Client: How does a binder grip a surface where greasy side chains sit among both acids and bases? That is the problem posed by this site on an endonuclease from Flavobacteriales.

The target sequence is: MATVYIIYSDSIDTFYIGSCISFEARIMEHNLCKYPHAFTRRAKDWKPFLKIDNLDLCLARKIERHLKNMKSRKYLQNLKKYPEISQRLIARYQAEVFR

The starting minibinder is: MSKRKIYRIMLREAEKMAERFYRKAKRAGLSKKRRRRYILKQAKLTAEDLRRTAKRLGIKFDFKRKMRRVRKLVKSGLSAKKFARKFAKIMLS

Predicted starting complex, target first:
Amino acid sequence: MATVYIIYSDSIDTFYIGSCISFEARIMEHNLCKYPHAFTRRAKDWKPFLKIDNLDLCLARKIERHLKNMKSRKYLQNLKKYPEISQRLIARYQAEVFR
Amino acid sequence: MSKRKIYRIMLREAEKMAERFYRKAKRAGLSKKRRRRYILKQAKLTAEDLRRTAKRLGIKFDFKRKMRRVRKLVKSGLSAKKFARKFAKIMLS
């Protein structure tokens, strides 16, 4: 099962949006493995902000793209505050998985 | 935690995902052609995620060769568990 995740760094006041097949391994990688061009190498204090678990990978990629396109800190905060927003995104993009 | 251990954790999840999308395709009642297309699409997305992980970890990943083998695997008509196990072996090789 895939996960869409949002992580946050207090030190640089920045959100990062990603998707992965294992959130546990991915967060370890963000904090341990620093390759030169990774956006997340800018900080060492990344922490979980929100996860949307149990997704097909195609669905996770579509939701990740949607969240990145919104380019809105307020939207990300609302996404955490109101679970129905993620439920609507899942329903919206779920029909596309079989097209 | 070693880089190879992180990659093996990702592979274990990729194997579980492969079994799941293979079973989903079979349950969906799709034509043989559409079922193969769906499975191959999901396998490609999974392999792309593993390729990005391997690149970040400094692990060699020949995407073109691995996907050639996956295409043959999809055509072989295996059980979901056998497909998933062989898929994971290809991604490790």

Consultant: It has to cover the nonpolar patches while giving partners to the charges it shields from water. Every structure and binding outcome here is computed, and none is measured. Each trial makes swaps in the incumbent, the best design so far.

Client: Trial 1 makes the binder swaps M1S, A14S, L45G and D49N. What happens?

Consultant: Predicted affinity decreases, and the variant has no reliable placement. In the starting design, binder L45 in helix 2 lies against target L57, C58 and R61. Binder D49 meets target I21, which binder A14 grazes, and binder M1 touches target M28. Glycine may cost both packing and helix stability, but no swap is isolated.

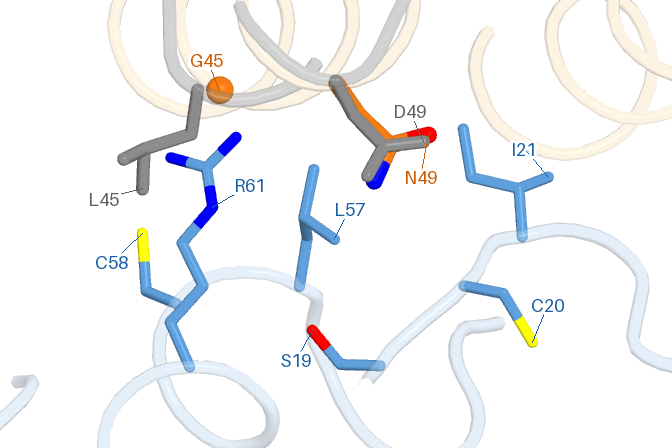
Binder swaps L45G and D49N near target I21, L57, C58 and R61, with old side chains gray, new ones orange and target residues blue. These views use one predicted model apiece and draw its polar contacts as dashes; some don't hold up in repeat predictions, and the text doesn't count them.

Client: What about M17D with K24R in trial 2?

Consultant: The pair is predicted to bind worse, again without a dependable pose. In helix 1, binder M17 covers target M1, A2, I21 and L57, while binder K24 pairs with target D56 and rests on F98. Arginine keeps the charge, so an aspartate in a greasy patch is the likelier culprit, though that is an inference.

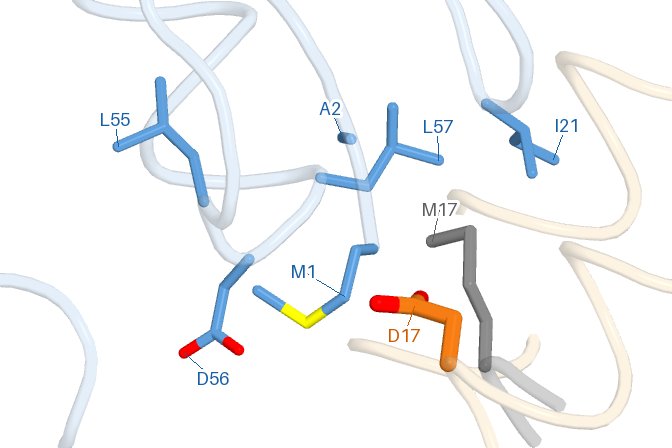
Binder swap M17D beside target M1, A2, I21 and L57.

Client: Trial 3 is R52Y alone.

Consultant: It is predicted to boost binding and becomes the incumbent. Binder R52, in helix 2, sits near another positive charge, target R61. Tyrosine instead hydrogen bonds to target Y16 and leans on R26. Binder D49 gains a salt bridge to target R26 and a hydrogen bond to the I21 backbone, although binder E48 loses its bridge to target R61. Less repulsion probably lets the helix settle against these arginines.

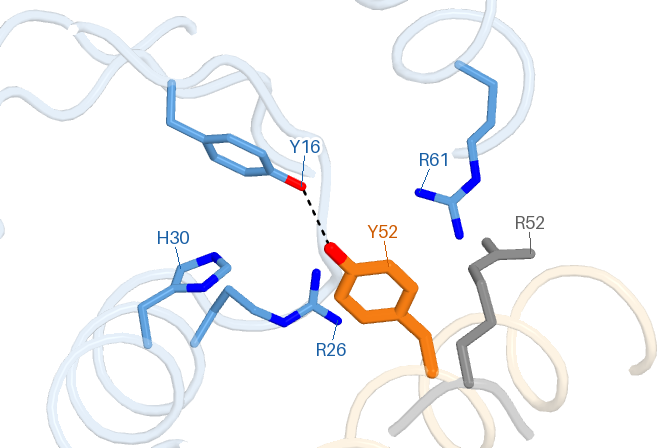
Binder swap R52Y with target Y16, R26, H30 and R61.

Client: Trial 4 combines I9M, E13M, R56H and L78V.

Consultant: Predicted affinity increases, so all four carry forward. In helix 1, binder I9 reaches only target A25, whereas methionine spans E24, A25 and M28. Binder position 13 keeps its contact with target I21 and S22. In helix 2, H56 retains the arginine's packing against target E29, C33 and Y35, adding contact with A38 and a hydrogen bond to E29. Binder loop position 78 makes no lasting contact either way. The broader fit at 9 and 56 plausibly helps, but credit belongs to the set.

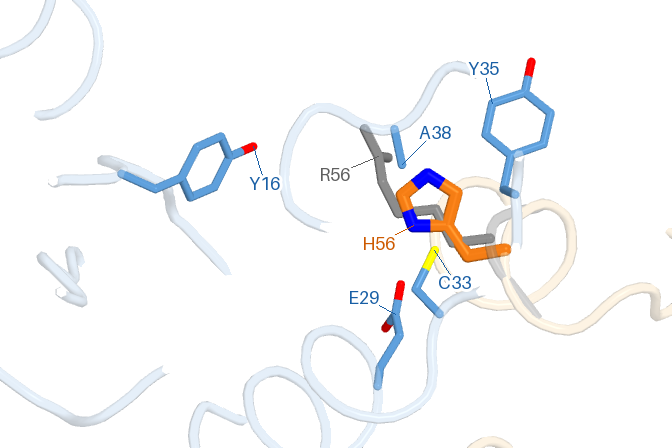
Binder swap R56H among target E29, C33, Y35 and A38.

Client: And M9R, in trial 5?

Consultant: That design is predicted to bind worse. Arginine forms a salt bridge with target E24 and still touches A25, but gives up M28. Methionine's nonpolar coverage seems worth more here than the added ion pair.

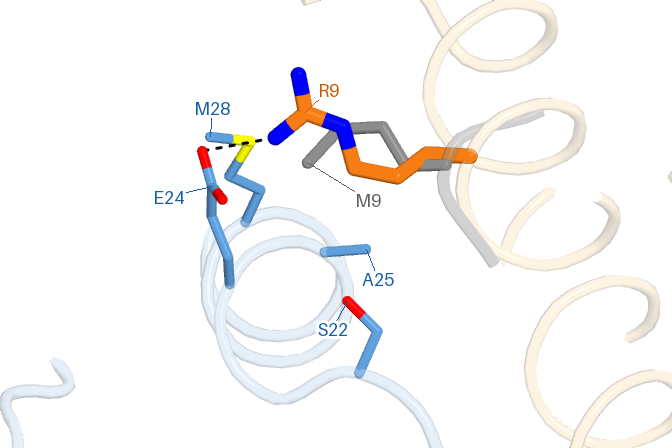
Binder swap M9R facing target E24, A25 and M28.

Client: Trial 6 pairs Y38H with H56W.

Consultant: Predicted affinity decreases sharply. Binder H38, in helix 2, keeps the tyrosine's contacts with target V97 and F98 and adds a hydrogen bond to the V97 backbone. Binder W56 loses the hydrogen bond to target E29 and trades C33 and A38 for L32 and K34. Tryptophan may be too bulky for the histidine's niche, though either swap could contribute.

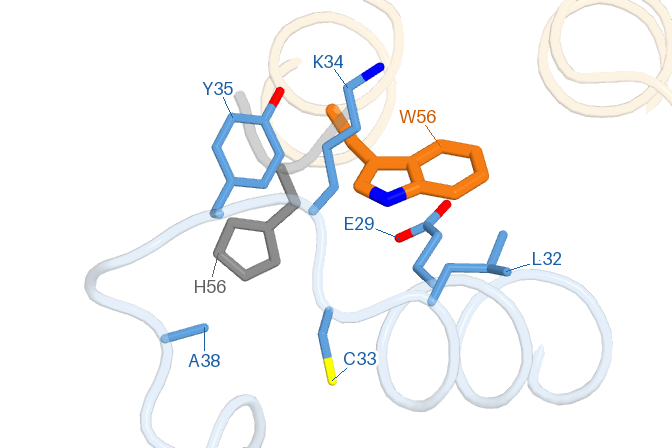
Binder swap H56W near target E29, L32, C33, K34 and Y35.

Client: How does D49K fare in trial 7?

Consultant: It is predicted to bind far worse, with no trustworthy pose. In the incumbent, binder D49 bridges target R26 and R61, nestles against C20 and I21, and hydrogen bonds to the I21 backbone. Its own backbone also bonds to target R26. Lysine would put a positive charge between those arginines, presumably turning attraction into repulsion.

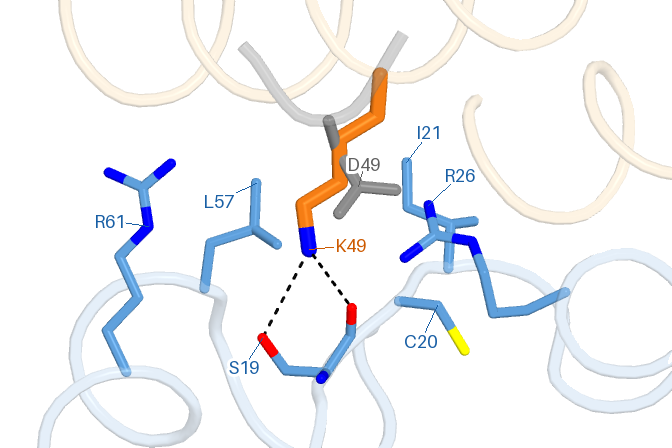
Binder swap D49K with target C20, I21, R26 and R61.

Client: Trial 8 brings M13A and Q42S.

Consultant: Together they are predicted to boost binding, giving a new incumbent. Binder A13 keeps target I21 but lets go of S22, while position 42 in helix 2 only skims the target before and after. Binder L30 now reaches target F98, and binder K41 reaches target C58, though some packing elsewhere is lost. Smaller side chains may let the helices seat differently, but the contacts offer no clear explanation.

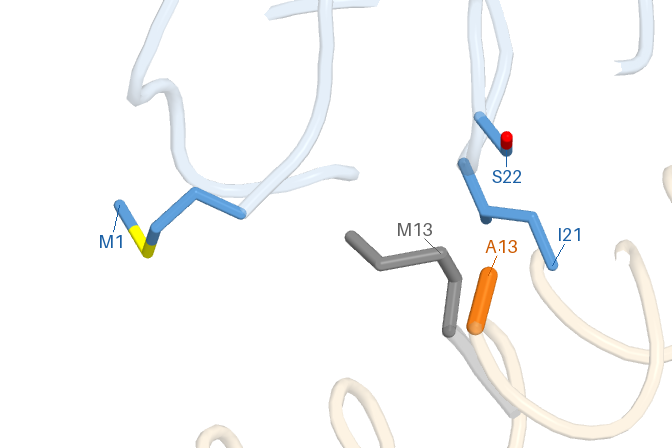
Binder swap M13A beside target M1, I21 and S22.

Client: What do R37E and Y38L do in trial 9?

Consultant: They are predicted to diminish binding. Binder Y38 hydrogen bonds to target D56 and lies against V97 and F98, whereas leucine keeps only F98. Binder R37 merely brushes target F98 and R99, and glutamate makes no persistent contact. Losing the tyrosine's reach and hydroxyl is a reasonable, unproven explanation.

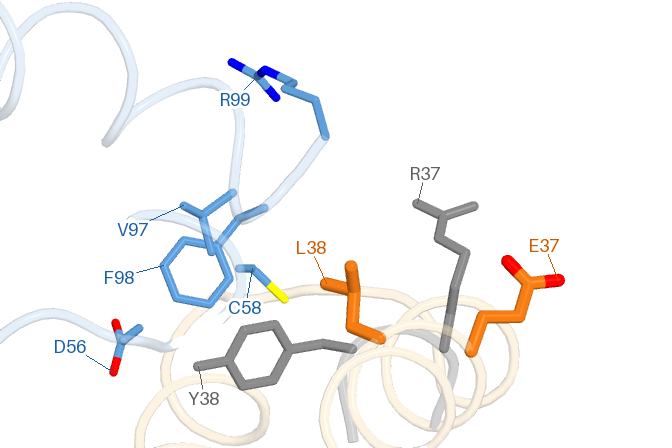
Binder swaps Y38L and R37E near target D56, V97, F98 and R99.

Client: Trial 10 is K24H plus D49F.

Consultant: Predicted affinity decreases greatly. Binder H24 loses the salt bridge to target D56 and hardly reaches F98. Binder F49 spreads over target S19, C20, I21 and L57, but the bridges to R26 and R61 are gone. Extra packing apparently cannot repay the combined loss of charge pairs.

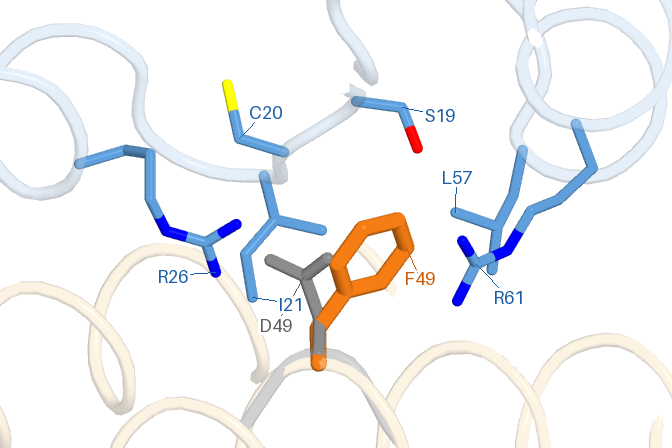
Binder swap D49F among target S19, I21, R26, L57 and R61.

Client: Trial 11 tries D49S by itself.

Consultant: The variant is predicted to bind worse. Serine still touches target I21 and hydrogen bonds to R26, but lacks the aspartate's salt bridges and its bond to the I21 backbone. The penalty is milder than with lysine, suggesting that a small polar group does part of the job and negative charge does more.

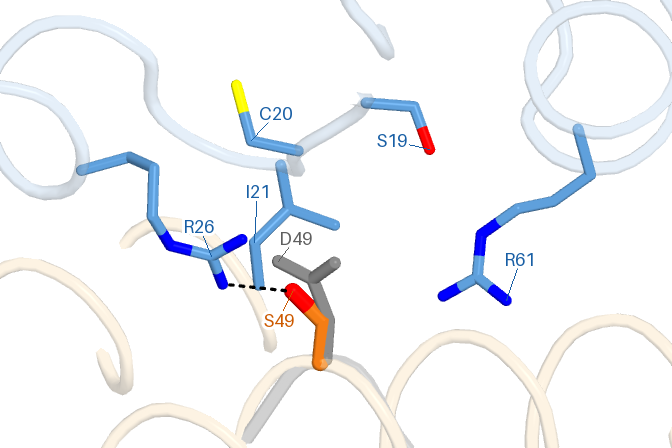
Binder swap D49S with target I21, R26 and R61.

Client: And M17W in trial 12?

Consultant: Predicted affinity is about unchanged, so the incumbent keeps methionine. Binder M17 touches target M1, A2 and I21, while tryptophan touches target M1, D56 and L57. One patch of packing seems to substitute for another.

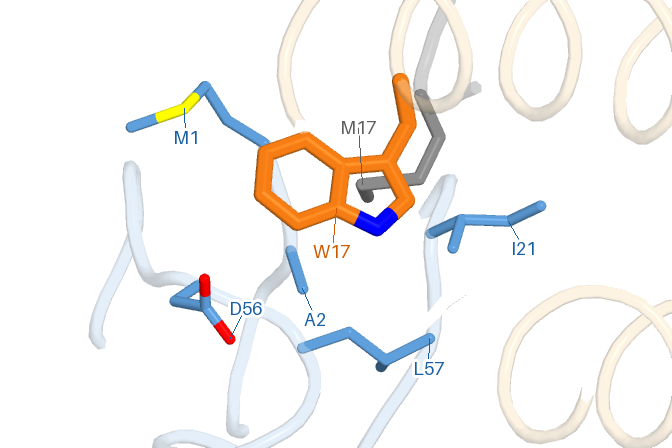
Binder swap M17W near target M1, A2, I21, D56 and L57.

Client: Trial 13 makes K24E, K41R, Y52F and T53I.

Consultant: This set is predicted to bind far worse, and its placement is uncertain. Binder E24 would face target D56 with a like charge, and isoleucine lacks the hydroxyl of binder T53, a residue that hydrogen bonds to target R26 and E29. The other swaps look gentler: K41R alters a contact with target C58 and the V97 backbone, and Y52F one with target R26, E29 and H30. Their separate effects are unknown.

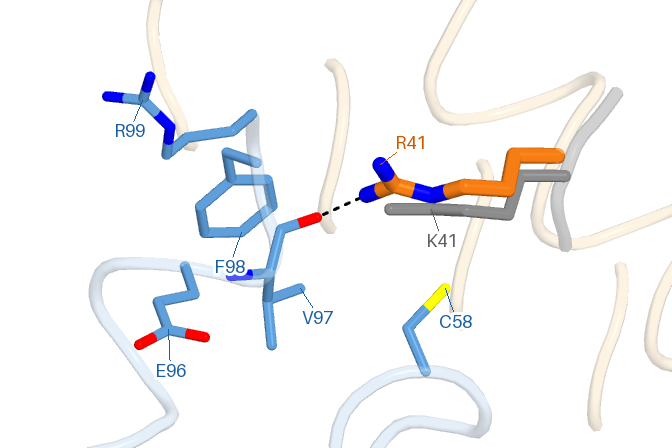
Binder swap K41R beside target C58, E96, V97 and F98.

Client: What comes of A28I, L30M, T53R and K55I in trial 14?

Consultant: They are predicted to diminish binding severely. Binder R53 forms a salt bridge with target E29 and a hydrogen bond with Y35, but brings positive charge beside R26, formerly the threonine's partner. Binder I55 loses the lysine's contact with target Y35, and binder positions 28 and 30 largely release target F98. The damage may come from both ends of the interface.

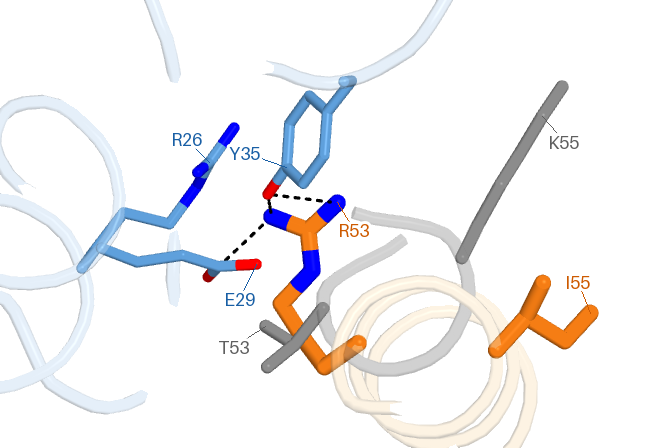
Binder swaps T53R and K55I with target R26, E29 and Y35.

Client: Trial 15 couples T46S with D49Y.

Consultant: Predicted affinity decreases steeply. Binder Y49 hydrogen bonds to target S19 and covers C20, I21 and L57, but cannot form the aspartate's salt bridges. Binder S46 only grazes target I21, where threonine packs. As with phenylalanine, a ring seems a poor replacement for the carboxylate, although neither ring is tried alone.

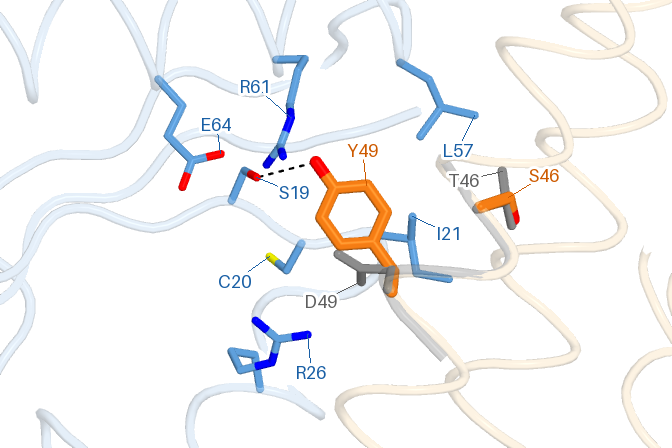
Binder swaps D49Y and T46S near target S19, I21, R26, L57 and R61.

Client: Trial 16 has M9E, M10R, R34I and D49G.

Consultant: The result is predicted to bind much worse, and no convincing pose emerges. Charges replace binder M9 and M10, which together cover target I21, E24, A25 and M28, and glycine removes the carboxylate at 49. Binder R34 scarcely meets target F98. Several losses probably add up.

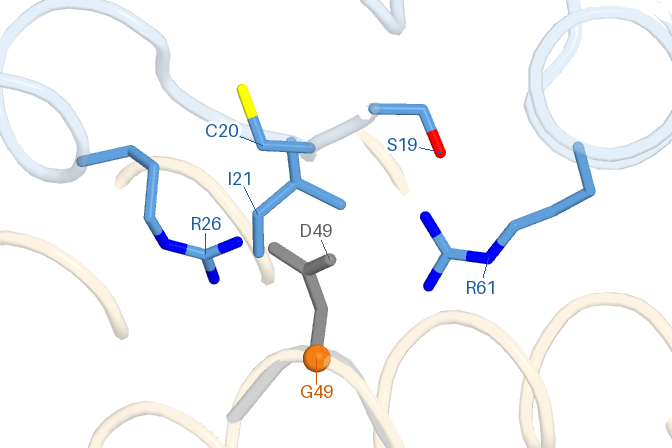
Binder swap D49G, with the variant laid onto the earlier design's pose, near target I21, R26 and R61.

Client: Trial 17 makes I6L, M9L, K24Q and K41I.

Consultant: These are predicted to diminish binding. Binder position 6 exchanges target M28 for A25 while keeping E29, and binder L9 only brushes target A25 and M28. Binder Q24 loses the salt bridge to target D56, and binder I41 loses the hydrogen bond to the target V97 backbone. Long, flexible methionine and lysine may reach partners that these replacements cannot.

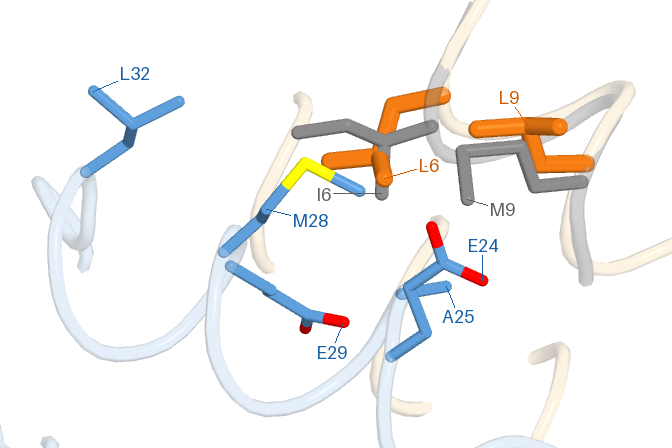
Binder swaps I6L and M9L facing target E24, A25, M28 and E29.

Client: Which design comes out best overall?

Consultant: The incumbent from trial 8, which is predicted to bind far better than the start. It carries I9M, E13A, Q42S, R52Y, R56H and L78V.

Its sequence is: MSKRKIYRMMLRAAEKMAERFYRKAKRAGLSKKRRRRYILKSAKLTAEDLRYTAKHLGIKFDFKRKMRRVRKLVKSGVSAKKFARKFAKIMLS

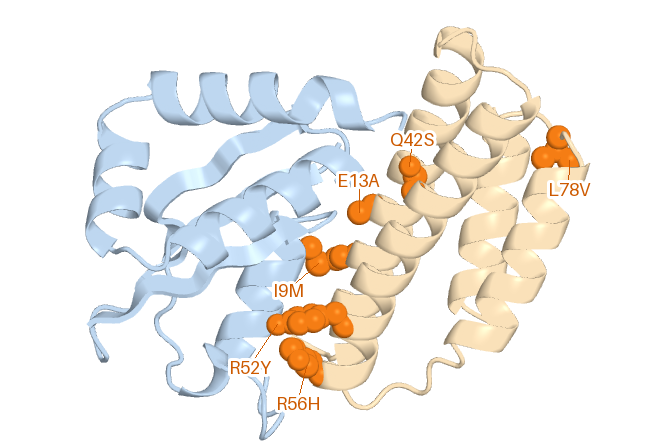
The whole final complex, with the target pale blue, the binder pale orange and side chains that differ from the start as orange spheres.

Client: So what does this target want from a binder?

Consultant: The predictions most clearly favor aspartate at binder position 49, between target R26 and R61. Nearby on helix 2, they favor tyrosine over arginine at 52. Grouped swaps also point to modest hydrogen bonding side chains, binder T53 and H56, facing target E29.

On helix 1, the predictions favor nonpolar coverage. Methionine at binder position 9 spans target A25 and M28, binder M10 and A13 meet target I21, and position 17 accepts methionine or tryptophan. With less direct support, they favor binder L45 against target L57 and C58, and binder K24, Y38 and K41 around target D56, V97 and F98.

They disfavor removing or reversing the charge at binder position 49, placing positive side chains beside the target's arginines, and trading packing at 9 for a salt bridge. A bulky ring at 56 and loss of the lysine at 24 also look unfavorable, though those appear only alongside other swaps.